Side-chain swaps in an antibody Fv against an Amycolatopsis DUF2188 protein

The Fv covered a highly charged surface of the DUF2188 domain-containing protein from Amycolatopsis, made up of the N-terminus, several loops and the neighbouring strands. All structures and binding effects described here were predicted by computer rather than measured at the bench.

Target sequence: MAEGDVQTFYSERDGKWKNQVEGRKRASSTSDTKAEAQQAGRELAKNRGVTHVVRKKDGEIAETHDYS

Starting Fv: VH: QVQLQESGPGLVKPSETLSLTCAVSGHSISSGFYWGWIRQPPGRGLEWIGSIFSSGTTYTNPSLKSRATISVDTSKNQFSLKLNSVTAADTAVYYCARANVVDSSSFYWGQGTLVTVSS VL: DIQLTQSPSFLSASVGDRVTIICRASQGDDYYLAWYQQKPGKAPKLLIYADDFLASGVPSRFSGSGSGTEFTLTISSLQPEDFATYYCQQANINLSTFGQGTKVEIK

Predicted structure:
């Protein structure tokens, strides 16, 4: 990963799936399901021309997609 | 179970390079986390040195950026710190740690290794 | 760079006391705050991350609060095992800073 990439991850703090741009504190979106968050994160990464990573609940990366 | 273990020389001469390696076990270094170095001079507070991702992307404390190099060897499941031109001020316990997903806070730490800079 | 100042630097307390430690940041930039406990000869132990979220396995007598430039770690009823040094951390992924520490001693 690098600054500006999009990650889809599970927040234990909030009990939600989130999309976040690396280097920013605030999430770009939140969703109740992984599938919803992952779809939103893909579109965000495509629009930004960056890498999209999708994490499992334990934080490990499961998928990486390069839209640059 | 994630476990981290620092290794390297405990004594380094002034002006030479401090070199440390962190061995990661029970977890892949390529699993998608940043891996960090933190140090603590005896009787003093903690200082963040920097972090690295498995791709080689690094972040480094600006105060150390001219002297510190962090590297990763994914085939050995290890990451390393080199600190050039050391002085007595670099004497510290050095820790490696795994950063959390969105920040540099760390749940998993190595036990630490003391490096003394002395003639 | 953000400077973190902890108050107090030293704290003398008795078992059962309510203990409050303050971490003040030089600026309120967008960052996460974490708190650690450290005992002599040991690595720091994460207590609180993401400003106020209790780390797994940490007793509920520990709590974090605050926002902007001022954050607080509270121990509601001090236990014998809580005598230690406590550190706050500004924990951005690309830049991190620690407070100078607060030593909690037996009164």

Binder residues are marked VH or VL and numbered sequentially along each chain, not by an antibody scheme. At the start, VH lay against target Met1, Phe9, Arg55 and Gly59 to Ile61, while VL met target Arg13, Glu22 and Lys25. Each mutant was built from, and compared with, the incumbent, the best design so far.

The first mutant combined VH F53L with VL Y49H. VH Phe53 rested against target Met1 and Ile61, and the framework residue VL Tyr49 grazed target Glu12. This variant was predicted to bind far less tightly than the starting Fv. It could not be placed reliably on the target, leaving both the cause and the responsible swap unknown.

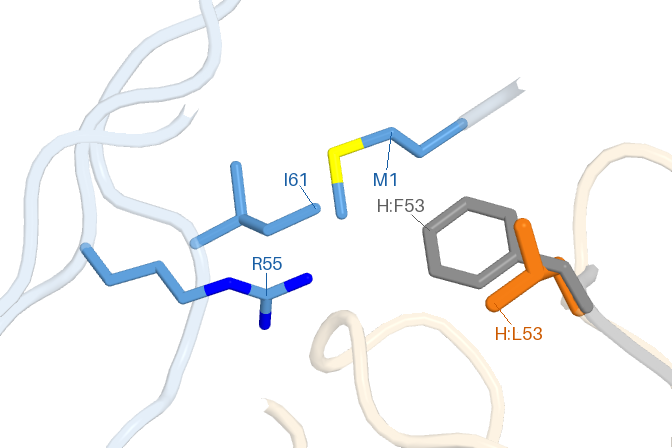
VH F53L beside target Met1, Arg55 and Ile61, with the old side chain gray, the new one orange and target residues blue. Throughout, dashed lines are the polar contacts of just the one model drawn; only those that persist from model to model count as bonds in the text.

VL F53Y added a hydroxyl to a CDR-L2 ring that lay against target Arg13. Following the swap, modelled binding was essentially unchanged, and the starting Fv was retained. The tyrosine touched target Glu12 as well as Arg13, but the extra contact apparently added little.

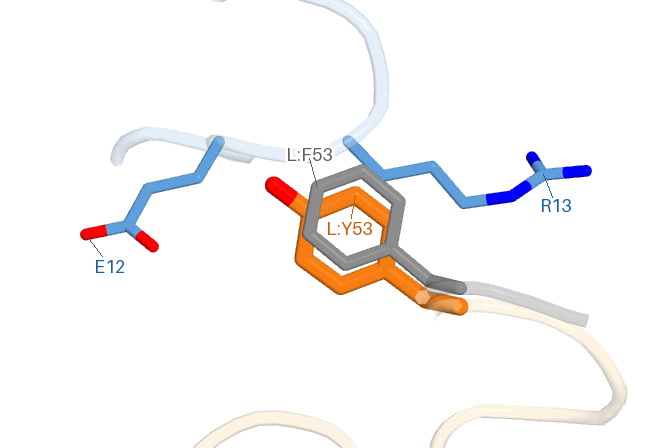
VL F53Y with target Glu12 and Arg13.

VL F53Y was next paired with VL Y32W in CDR-L1, where Tyr32 leaned on target Lys25 and hydrogen-bonded to its backbone. In the prediction the pair seemed to help, and it became the incumbent. VL Trp32 stayed against Lys25 without the hydrogen bond, and VL Tyr53 again reached target Glu12 and Arg13. Since F53Y alone had been neutral, the broader indole may have covered the lysine better, although the swaps could have acted together.

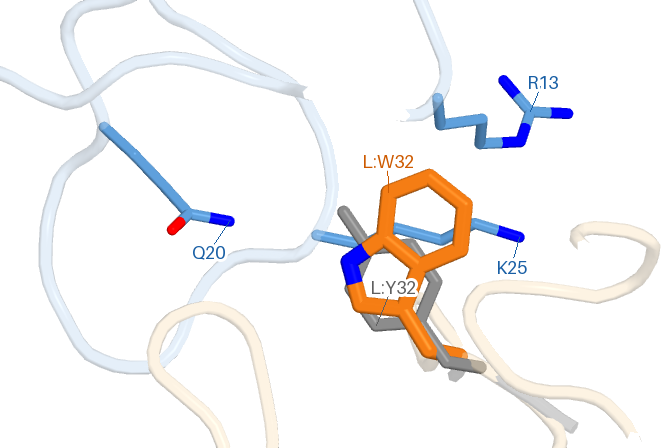
VL Y32W with target Arg13, Gln20 and Lys25.

VH S31I was made with VL I93S. VH Ser31 touched target Glu60 and shared a main-chain hydrogen bond with Ile61, while VL Ile93 sat against target Glu22. If both swaps were introduced, binding was expected to weaken greatly. No dependable bound arrangement emerged. Crowding by the new isoleucine, lost packing at the new serine, or both could have been responsible.

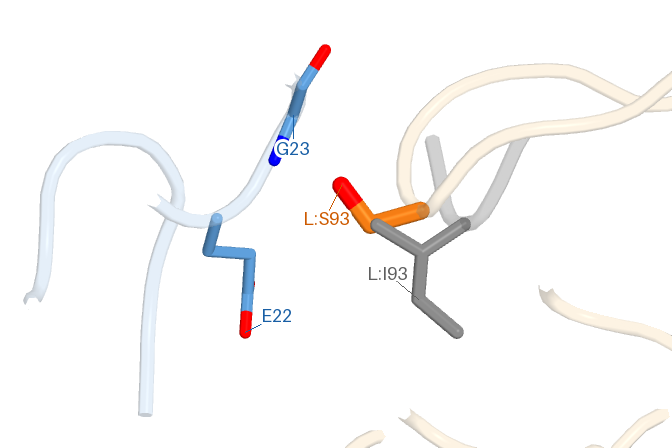
VL I93S, overlaid on the earlier design's pose, with target Glu22 and Gly23.

VL N94R replaced a CDR-L3 asparagine that hydrogen-bonded to target Glu3. The variant was predicted to bind more tightly than the incumbent and succeeded it. The arginine lay along Glu3 and formed a salt bridge, suggesting that a long, positive side chain suited this acidic spot.

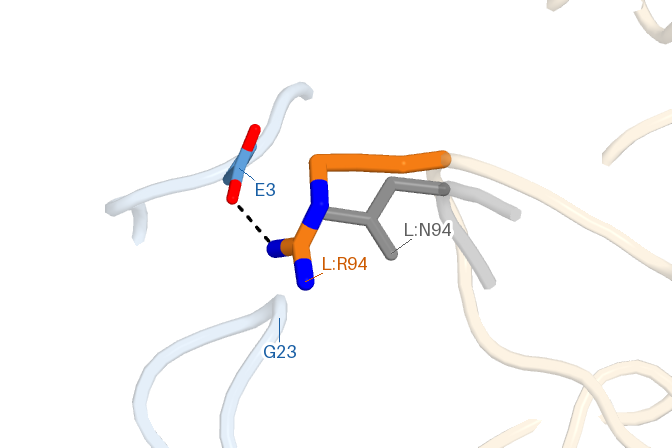
VL N94R with target Glu3 and Gly23.

VL R94S then exchanged that partner of target Glu3 for a small polar residue. Following the swap, the complex showed impaired computed binding. Serine hydrogen-bonded to Glu3 as asparagine had, which apparently could not match the arginine's charge and reach.

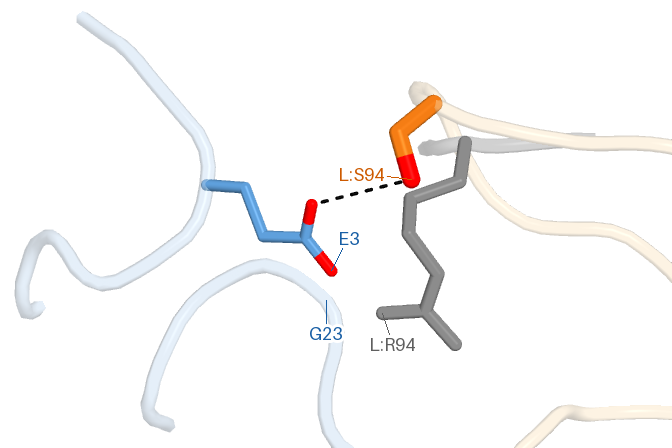
VL R94S with target Glu3 and Gly23.

VL D51N altered the CDR-L2 aspartate that formed a salt bridge with target Lys25. The change seemed to hurt predicted binding. Asparagine, similar in size but neutral, only brushed the lysine, so the aspartate's particular pairing with it probably mattered.

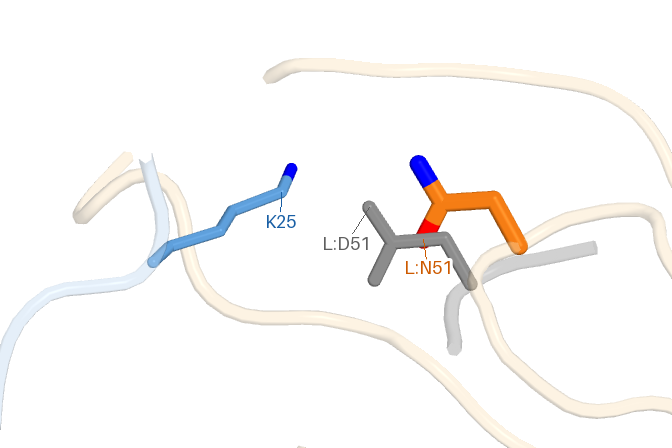
VL D51N with target Lys25.

VL D52Q replaced the adjacent aspartate, which was salt-bridged to target Arg13. With glutamine introduced, binding was expected to weaken. The new residue made no lasting target contact, and VL Tyr53 lost touch with target Glu12. The bridge may therefore also have steadied its neighbours.

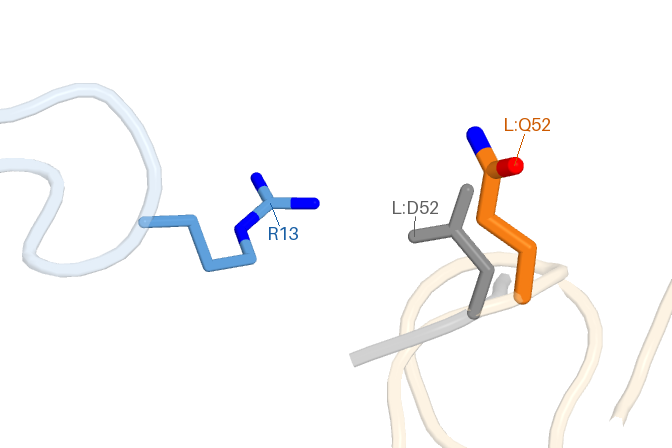
VL D52Q with target Arg13.

VL D51E lengthened the acidic partner of target Lys25 by one methylene. The variant was predicted to bind less tightly than the incumbent. The salt bridge survived, so the contacts did not explain the loss. The shorter aspartate perhaps fitted the spacing better.

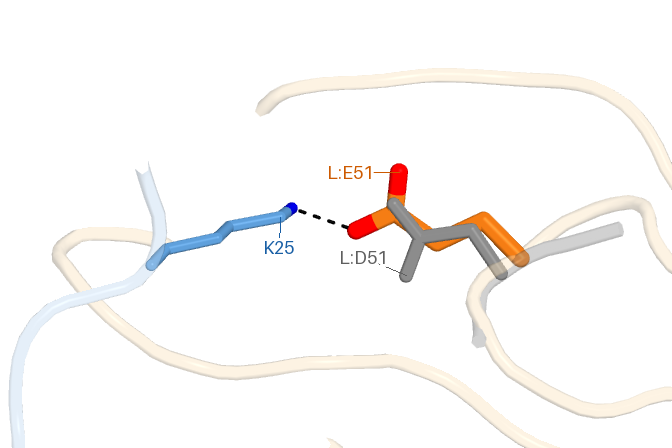
VL D51E with target Lys25.

VL D51F and VL R94N together replaced the residues bridging to target Lys25 and Glu3. Following these swaps, modelled binding was severely impaired. The phenylalanine rested against Lys25, and the asparagine scarcely reached Glu3. Losing both charge pairs was the likely cause, though their shares could not be separated.

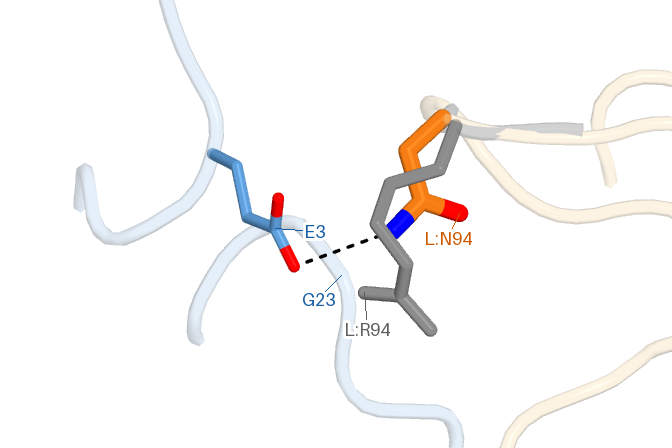
VL R94N with target Glu3 and Gly23.

VH F33A removed a CDR-H1 ring that covered target Gly59 and Glu60. In the prediction, the change seemed to hurt badly. The mutant had no trustworthy placement on the target. Glycine leaves the backbone open to a flat ring, and a methyl group probably could not fill that space.

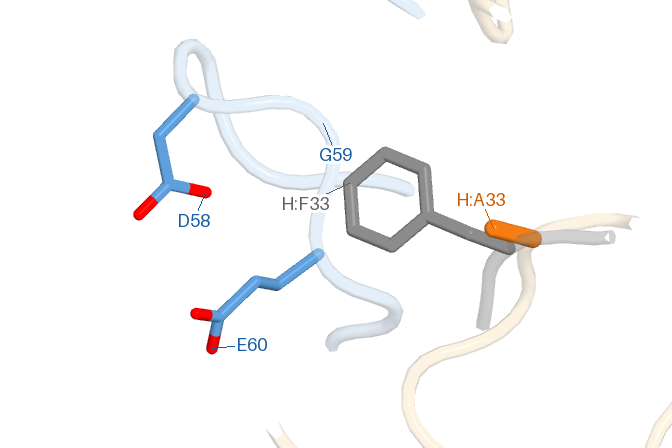
VH F33A with target Asp58, Gly59 and Glu60.

VH F107K changed a CDR-H3 phenylalanine that had no persistent contact with the target. If lysine was introduced there, binding was expected to improve, and this mutant became the incumbent. The lysine also made no consistent target contact, but VL Tyr49 gained a hydrogen bond to target Glu12. The benefit was presumably indirect, perhaps a shift in how the loops settled.

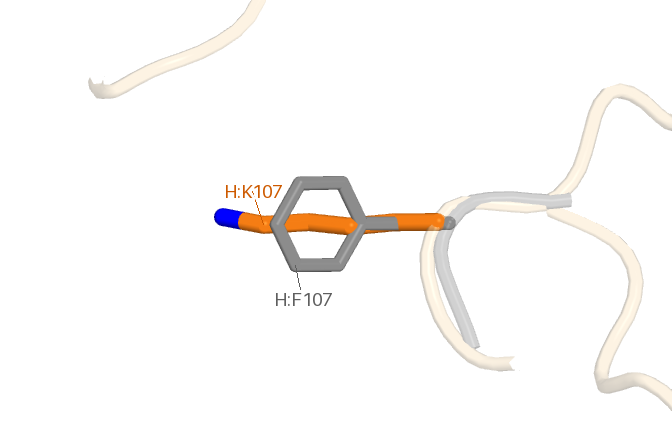
VH F107K, with no target residue near enough to be drawn.

VL Y49F was combined with VL D51Y, altering the hydrogen-bond partner of target Glu12 and the salt-bridge partner of target Lys25. The variant was predicted to bind far less tightly than the incumbent. VL Phe49 merely skimmed Glu12, as VL Tyr51 did target Arg13. VL Asp30 let go of target Arg24 and Lys25, and VH Tyr59 of target Glu3, although VH Val101 gained contact with target Phe9. These scattered changes suggested that the Fv had shifted.

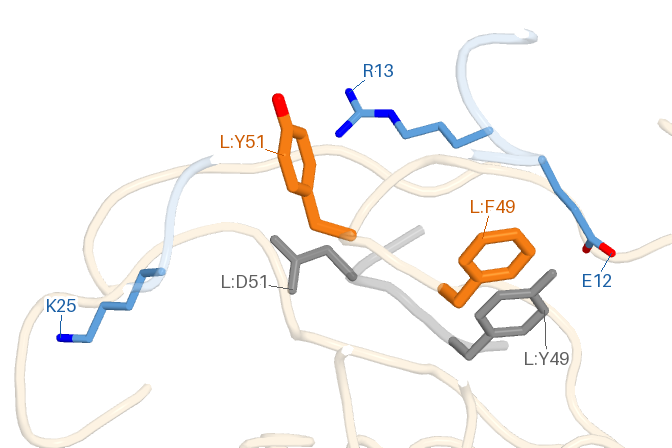
VL D51Y and VL Y49F with target Glu12, Arg13 and Lys25.

VL D51Y was then made alone, again replacing the partner of target Lys25. Following this single swap, computed binding was also greatly impaired. The tyrosine hydrogen-bonded to target Arg13 instead, while VL Asp30 and Tyr31 lost their hold on the Lys25 loop. New VH contacts with target Met1, Phe9 and Glu22 did not compensate. A bulky ring here probably cost the salt bridge and also unsettled CDR-L1.

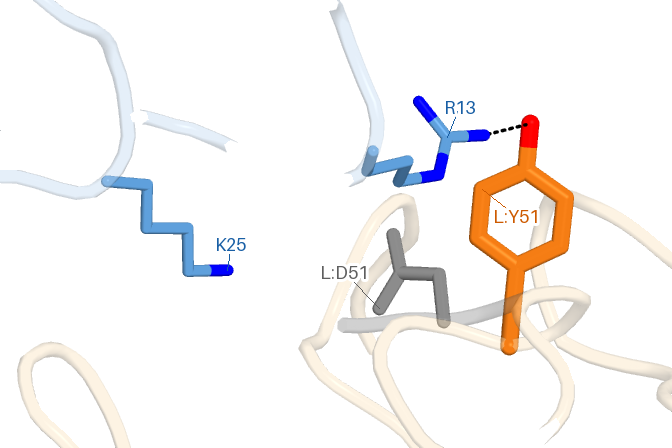
VL D51Y with target Arg13 and Lys25.

VH F33Y and VL Y53E changed the rings lying on target Gly59 and Glu60 and on target Glu12 and Arg13, respectively. The pair seemed to hurt predicted binding severely. VH Tyr33 kept Gly59 and hydrogen-bonded to the backbone of target Asp58, but left Glu60. VL Glu53 formed a salt bridge with Arg13 but left Glu12, which also lost its bond to VL Tyr49. Repulsion between the glutamates was plausible, but neither swap was tested alone.

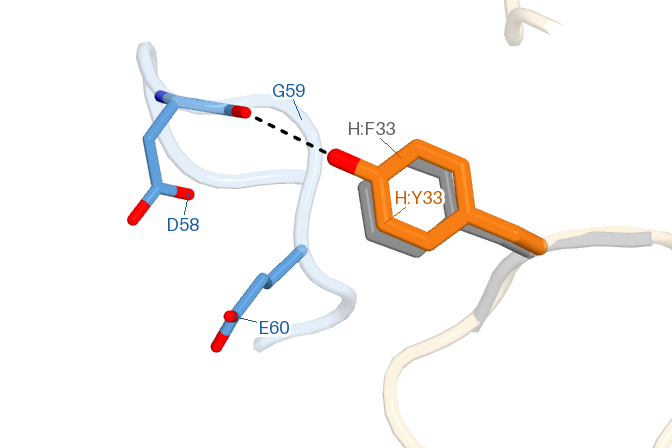
VH F33Y with target Asp58, Gly59 and Glu60.

VH G32N added a side chain to a CDR-H1 glycine whose backbone hydrogen-bonded to target Arg55. With asparagine introduced, binding was expected to weaken sharply. No reliable complex was obtained. The site may have lacked room for a side chain, or required a backbone shape that favors glycine.

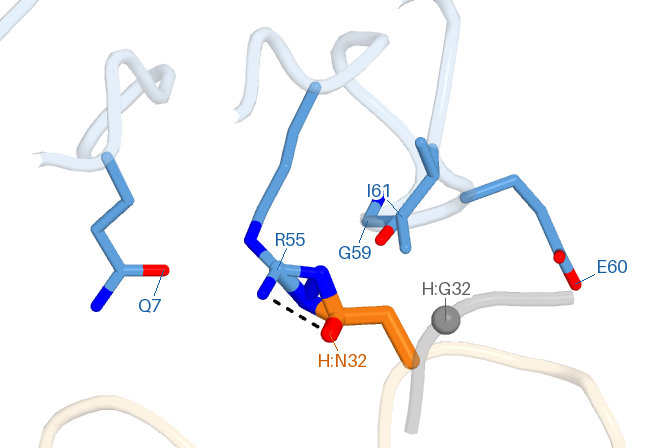
VH G32N with target Gln7, Arg55, Gly59, Glu60 and Ile61.

The best design overall carried VH F107K with VL Y32W, F53Y and N94R. It was predicted to bind far better than the starting Fv, through a confidently modelled interface.

Final Fv: VH: QVQLQESGPGLVKPSETLSLTCAVSGHSISSGFYWGWIRQPPGRGLEWIGSIFSSGTTYTNPSLKSRATISVDTSKNQFSLKLNSVTAADTAVYYCARANVVDSSSKYWGQGTLVTVSS VL: DIQLTQSPSFLSASVGDRVTIICRASQGDDYWLAWYQQKPGKAPKLLIYADDYLASGVPSRFSGSGSGTEFTLTISSLQPEDFATYYCQQANIRLSTFGQGTKVEIK

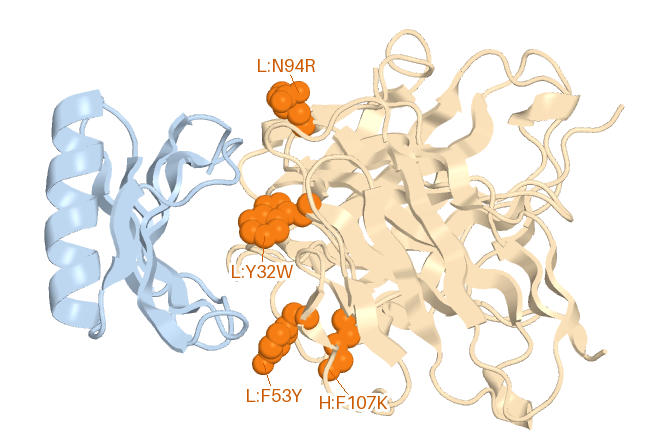
The final complex, with the target pale blue, the binder pale orange and side chains that differ from the start as orange spheres.

For this target, the predictions favored precisely placed opposite charges: VL Asp51 for target Lys25, VL Asp52 for target Arg13 and VL Arg94 for target Glu3. They also favored aromatic cover, with VH Phe33 over target Gly59 and Glu60 and, taken as a pair, VL Trp32 and Tyr53 against target Lys25 and Arg13. Glycine was preferred at VH 32, beside target Arg55, and lysine at VH 107 despite its lack of direct contact. The predictions argued against neutral, longer or aromatic replacements at VL 51, glutamine at VL 52, short neutral residues at VL 94 and alanine at VH 33. VH Ser31, VH Phe53, VL Tyr49 and VL Ile93 also appeared worth keeping, although that evidence came only from double mutants.